# Tuning a minibinder against PncC

The starting design is a 68-residue minibinder that lays one strand alongside a strand of its target, the alphaproteobacterial nicotinamide-nucleotide amidohydrolase PncC.

Target sequence: MNTNTELAKKVVDKLNNLKIMLTSAESCTGGQVASTIINVPGSSKIFDRGFVTYHDNSKIEILRVPEELITSYGAVSKEVAIAMAEGALSISNASISVSCTGIAGPSGGTQIKPVGLVYIALIYKQKKINIKKNFGNIGRSLIRELTTKSILKLILDS

Starting binder: DDELDDDEIDRLISRKLREARRNGEREVVLVTDGDDGDDVIWVDDDSFAEDDEEDLRRMLKRIYRNLQ

In silico complex, binder last:
Amino acid sequence: MNTNTELAKKVVDKLNNLKIMLTSAESCTGGQVASTIINVPGSSKIFDRGFVTYHDNSKIEILRVPEELITSYGAVSKEVAIAMAEGALSISNASISVSCTGIAGPSGGTQIKPVGLVYIALIYKQKKINIKKNFGNIGRSLIRELTTKSILKLILDS
Amino acid sequence: DDELDDDEIDRLISRKLREARRNGEREVVLVTDGDDGDDVIWVDDDSFAEDDEEDLRRMLKRIYRNLQ
């Protein structure tokens, strides 16, 4: 099992070999994806920029997420995760984008959208991938860490 | 234990891709733990054509294996 530091090194190596730039749009992880990648020496060759859009309005204002997606599906949804990744990609100089939006808890969950629900998106070469994760109510820090891990793995698998 | 092996994953992905192509859809949904469960894969690929299928299958297989 690889740590997030080990996965980030692999991400930097992979993207450097491909000569492409990455952007990220984070909500529940609060910048942890970007920070983990930037901690790797040489990451400046492959990391363009990261967006931390924690409140709903910041998703609209910064990433140009259509407000109607948030009102219709909620901020924690496939539709908003994809729109966040689209916004990050369009505003940046990157060729690949990732996003996450979810409920790290301990509060904020409902029966339909419980604590531990996270949507992750990746966009690369006209492919849009969304992954729905149900981590369960395993703790705020662990949910955020596992979300970061899932994003790093998704980049490696794409 | 309940994880799919490589051959089972290949068959699942091949079936879902055939269904999407037959229906004219650009989207594939793979679920690792049931309809309301964990780990749903959704792919929207504008170049979802037979010429690109092998690369897409390899990518989906990698993603699916790592989610289960």

Residues numbered up to 68 here are the binder's, and all higher numbers are the target's. On the binder's second strand, Val40, Trp42 and Asp44 form backbone hydrogen bonds with Lys132, Asn130 and Lys128. On either side, Asp39 and Asp45 form salt bridges with Lys133 and Lys127. The binder's second helix sets Met59, Ile63 and Leu67 against Ile129, Leu154 and Ile131, while Arg62 and Asn66 hydrogen-bond to Asp157.

Every structure and binding outcome here comes from computation, not experiment. Each trial alters the template, meaning the best design so far, and is compared with it.

## Trial 1

Valine in place of Leu56 and threonine in place of Ile63 leave predicted binding about the same, so the template stays. Val56 still rests on Lys127, while Thr63 only grazes Leu154, which isoleucine packed against. New hydrogen bonds from Asp36 and Asp39 to the Asn134 backbone may compensate.

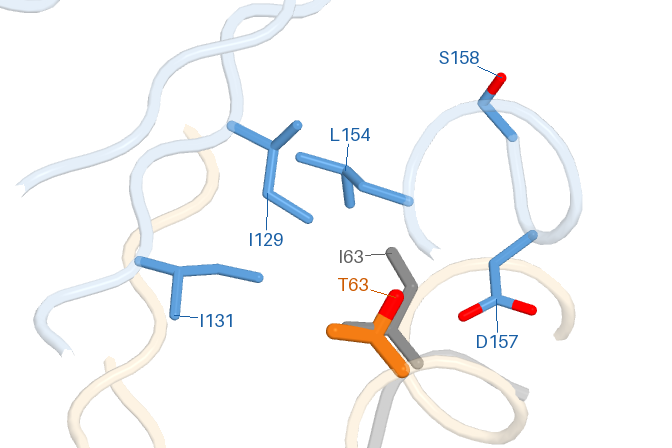
Threonine (new, orange) in place of Ile63 (old, gray), with target residues including Ile129, Ile131 and Leu154 in blue. These views use one predicted model apiece and draw its polar contacts as dashes; the text goes by what most predictions agree on, which may be fewer bonds.

## Trial 2

With valine in place of Ile41 and phenylalanine in place of Trp42, the design is predicted to bind about as well, and neither change is kept. Val41 takes over tryptophan's Lys78 contact and backbone pairing with Asn130, while Phe42 moves to Lys127. The strand seems to adapt by slipping locally.

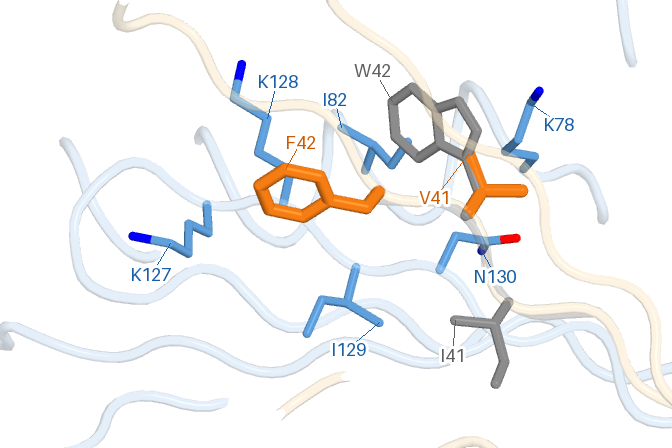
Phenylalanine in place of Trp42 and valine in place of Ile41, near the target's Lys78, Lys127 and Asn130.

## Trial 3

Aspartate in place of Gly37 and leucine in place of Ile41 give a design predicted to bind better, which becomes the template. Asp37 packs against Asn134, where glycine offered a backbone hydrogen bond, and Leu41 stays peripheral. Asp39 gains a bond to the Asn134 backbone and Val43 meets Ile129, suggesting a better-seated strand, though either change could be responsible.

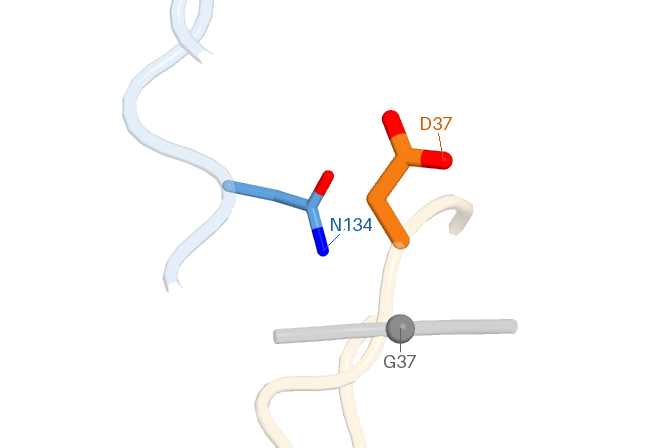
Aspartate in place of Gly37, beside the target's Asn134.

## Trial 4

With leucine in place of Asp39 and asparagine in place of Arg62, the binder is predicted to bind worse. Leucine can supply neither aspartate's salt bridge to Lys133 nor its hydrogen bond to Asn134. The shorter Asn62 still touches Asp157 but no longer bonds to its backbone. Both polar losses plausibly contribute.

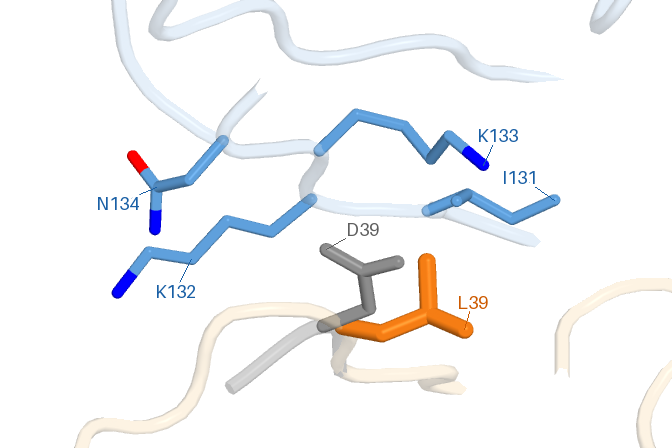
Leucine in place of Asp39, with the target's Lys132, Lys133 and Asn134.

## Trial 5

A design with glutamate in place of Asp44 and proline in place of Asp46 is predicted to bind better, and both changes carry forward. Glu44 keeps the backbone pairing with Lys128 and adds a salt bridge, probably through its longer reach. Pro46 loses a backbone bond to Gln126 but stays against it and may stiffen the loop. Their contributions cannot be separated.

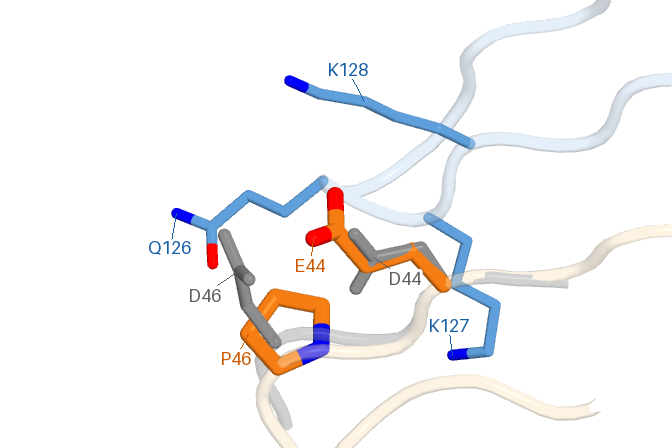
Glutamate in place of Asp44 and proline in place of Asp46, alongside the target's Gln126, Lys127 and Lys128.

## Trial 6

Tryptophan in place of Val40, together with aspartate in place of Leu67, makes predicted binding far worse. Trp40 retains Lys132 and reaches further, to Lys78, Tyr119, Asn130 and Ile131. Asp67 trades leucine's packing on Ile131 for a salt bridge with Lys133. Losing that hydrophobic contact, or accommodating the bulky ring, may outweigh the gains.

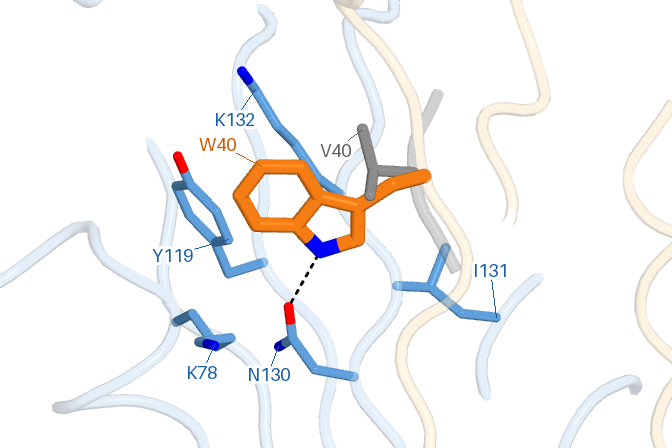
Tryptophan in place of Val40, among the target's Lys78, Tyr119, Asn130 and Lys132.

## Trial 7

Serine in place of both Val43 and Arg62 yields a design predicted to bind much worse. Ser43 gives up valine's hydrophobic contact with Ile129, and nearby Asp45 lets go of Lys127. Ser62 still touches and hydrogen-bonds to Asp157, so the strand change looks the likelier cause, although it is not isolated.

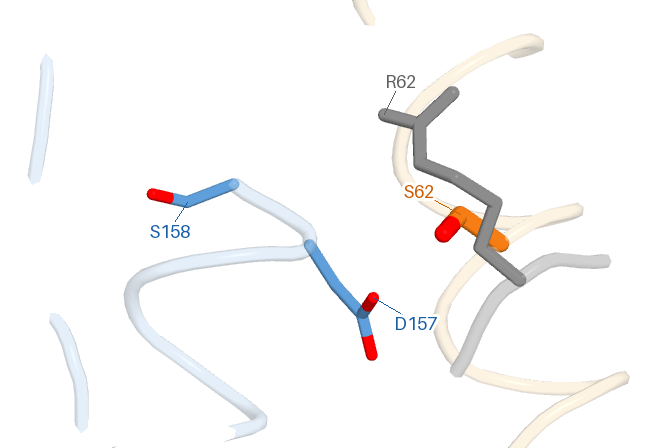
Serine in place of Arg62, next to the target's Asp157 and Ser158.

## Trial 8

Given leucine in place of Asp38 and tyrosine in place of Arg62, the binder is predicted to bind far worse. Position 38 loses its backbone bond to Asn134, and Tyr62 leans on Asp157 without arginine's hydrogen bond. The binder shifts and Asp39 parts from Lys133, suggesting that these polar links help position it.

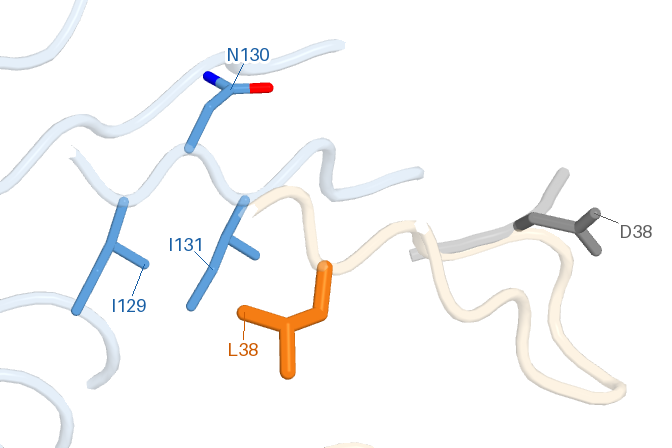
Leucine in place of Asp38 near the target's Ile129, Asn130 and Ile131, with the old binder overlaid on the new pose.

## Trial 9

Glutamine in place of Trp42 and tryptophan in place of Leu67 bring a large drop in predicted binding. Gln42 preserves the backbone pairing and hydrogen-bonds to Lys78, but the ring's packing across Lys78, Ile82, Lys128 and Asn130 disappears. Trp67 leaves Ile131 and makes a backbone bond to Lys133. Hydrogen bonds seem poor compensation for that buried surface.

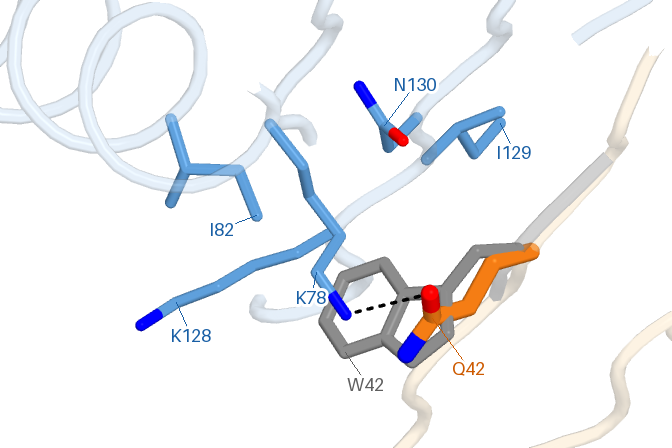
Glutamine in place of Trp42, facing the target's Lys78, Ile82, Lys128 and Asn130.

## Trial 10

The variant with glutamate in place of Asp45 and glutamine in place of Ser47 is predicted to bind worse. Glu45 keeps both packing and salt bridge with Lys127, while position 47 goes from marginal contact to nothing steady. The Glu44 salt bridge disappears, but the contacts offer no clear explanation.

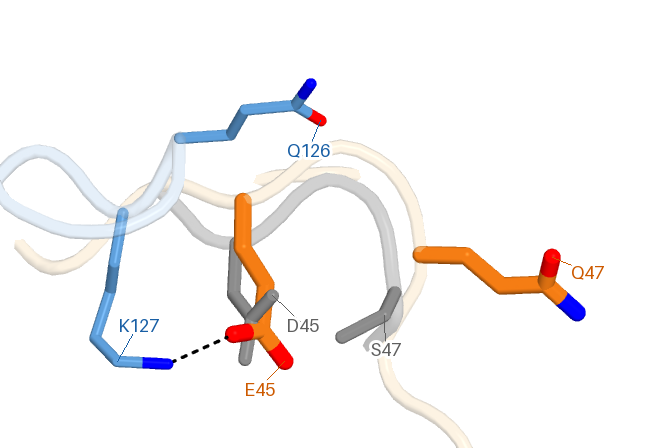
Glutamate in place of Asp45 and glutamine in place of Ser47, by the target's Gln126 and Lys127.

## Trial 11

With serine in place of Asp38 and leucine in place of Glu44, predicted binding is much worse. Ser38 loses the backbone bond to Asn134, and Leu44 loses both backbone pairing and salt bridge with Lys128. Trp42 also slips off Ile82 and Lys128, as though the strand were loosening from both ends.

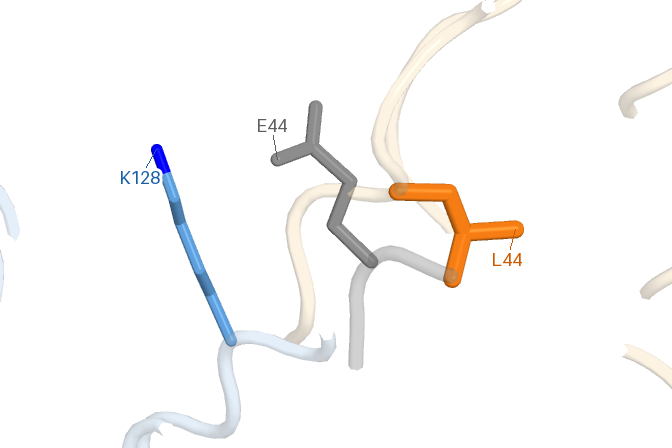
Leucine in place of Glu44, with the target's Lys128.

## Trial 12

Glutamate in place of Trp42 and tyrosine in place of Asn66 produce a design predicted to bind worse. Glu42 holds the backbone pairing and forms a salt bridge with Lys78, but lacks tryptophan's broad packing. Tyr66 exchanges the Asp157 hydrogen bond for contact with Ser150 and Lys153. Either trade could account for the decline.

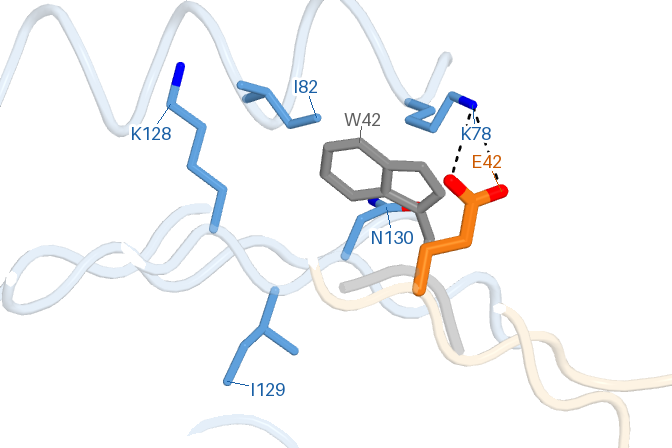
Glutamate in place of Trp42, near the target's Lys78, Ile82 and Asn130.

## Trial 13

Carrying tryptophan in place of Leu41 and isoleucine in place of Glu44, the design is predicted to bind far worse. Trp41 settles on Ile129, which leucine only brushed. Ile44 touches Lys128 without the backbone pairing or salt bridge, and Asp38 and Asp39 lose their bonds to Asn134. The added packing apparently cannot offset these losses.

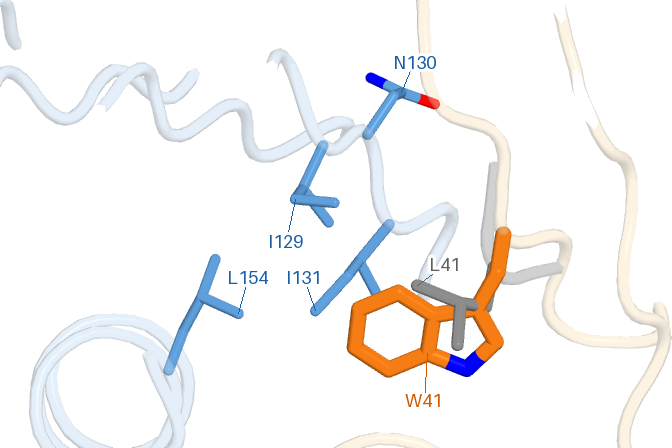
Tryptophan in place of Leu41, with the target's Ile129, Ile131 and Leu154.

## Trial 14

Valine in place of Glu25 and isoleucine in place of Phe48 make little difference to predicted binding, and the template stands. Neither position has a steady target contact before or after. The Glu44 and Asp45 salt bridges both vanish, however, which cautions against explaining other outcomes by those bridges alone.

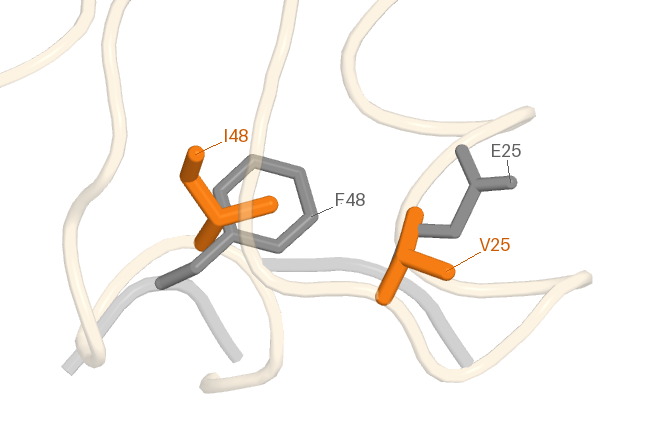
Valine in place of Glu25 and isoleucine in place of Phe48, with no target residue close enough to draw.

## Trial 15

With asparagine in place of Asp45 and valine in place of Ile63, the binder is predicted to bind worse. Asn45 still touches Lys127 but has no charge for a salt bridge, and Val63 stays on Leu154. The Glu44 bridge and Met59's contact with Ser158 also go. Several small losses may be adding up.

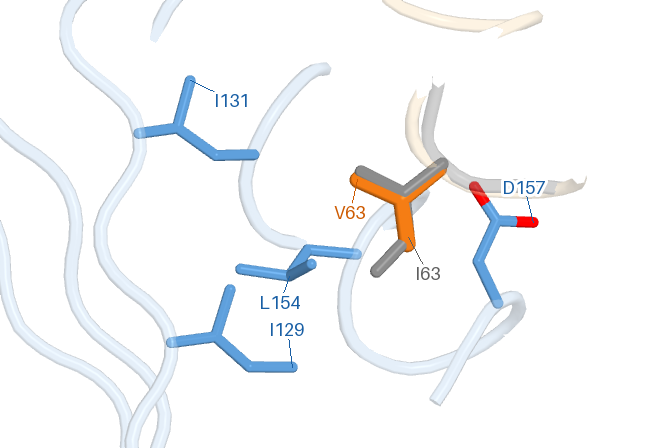
Valine in place of Ile63, amid the target's Ile129, Ile131, Leu154 and Asp157.

## Trial 16

Glutamate in place of Asp39 and lysine in place of Glu44 leave the design predicted to bind much worse. The binder moves, and Glu39 leaves Lys133 and Asn134 to take over Val40's backbone pairing with Lys132. Lys44 loses steady contact altogether, possibly repelled by Lys128, glutamate's former partner.

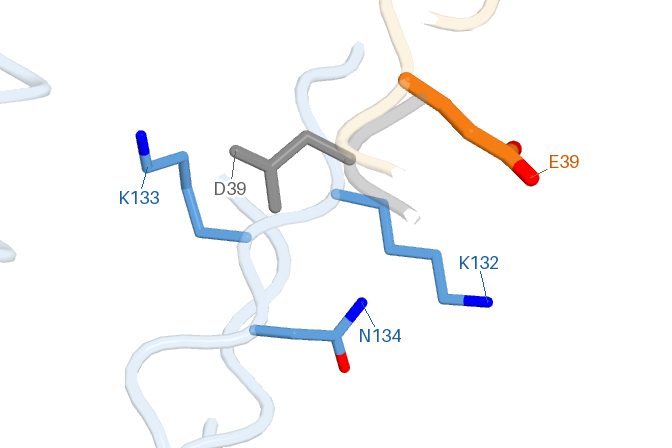
Glutamate in place of Asp39, beside the target's Lys132, Lys133 and Asn134.

## Trial 17

Glutamine in place of Val43, paired with leucine in place of Met59, makes predicted binding far worse. The binder cannot be placed reliably, so its new contacts are unknown. Both original side chains rest on Ile129, and a polar group or a differently shaped neighbor may disrupt that hydrophobic cluster.

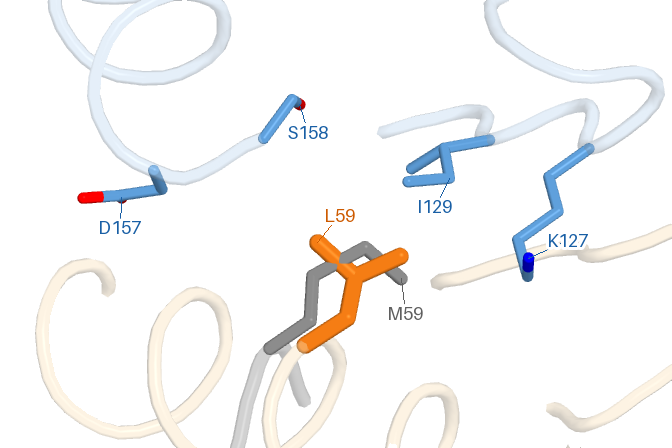
Leucine in place of Met59, with the target's Lys127, Ile129 and Ser158.

## Trial 18

A design with serine in place of Leu41 and tryptophan in place of Leu67 is predicted to bind far worse. Previously peripheral, position 41 now bonds to Asn130, while Trp67 extends beyond Ile131 to Ser150, Lys153, Leu154 and Asp157. The binder shifts, and Asp38 replaces Asp39 at Lys133. The extra contacts may come at the expense of overall fit.

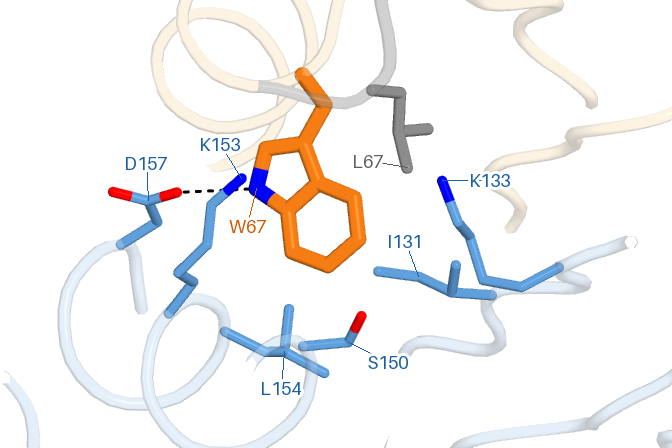
Tryptophan in place of Leu67, among the target's Ile131, Ser150, Lys153, Leu154 and Asp157.

## The best design and what this target wants

The best design comes from trial 5. It carries aspartate in place of Gly37, leucine in place of Ile41, glutamate in place of Asp44 and proline in place of Asp46. It is predicted to bind far better than the start, with a confidently modelled interface.

Final binder: DDELDDDEIDRLISRKLREARRNGEREVVLVTDGDDDDDVLWVEDPSFAEDDEEDLRRMLKRIYRNLQ

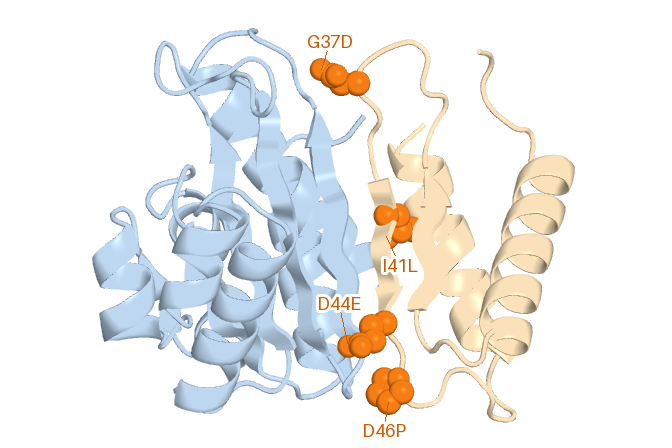
The final complex, with the target pale blue, the binder pale orange and side chains that differ from the start as orange spheres.

The predictions favor a binder strand paired through positions 40, 42 and 44 with the target's Lys132, Asn130 and Lys128. Acidic residues suit both ends of this lysine-rich stretch: aspartates at 37 to 39 near Lys133 and Asn134, and Glu44 and Asp45 near Lys128 and Lys127, followed by Pro46.

They also favor an aromatic residue at 42 and a hydrophobic cluster, with Val43 and Met59 on Ile129 and Leu67 on Ile131. Ile63 covers Leu154, though threonine is tolerated in one pairing. Arg62 and Asn66 supply hydrogen bonds to Asp157.

Because the changes come in pairs, these single-position preferences remain inferences. The predictions argue against hydrophobic or positive replacements for the interface acids, polar residues at 42, 43 or 67, and tryptophan at 40, 41 or 67, even where it adds contacts.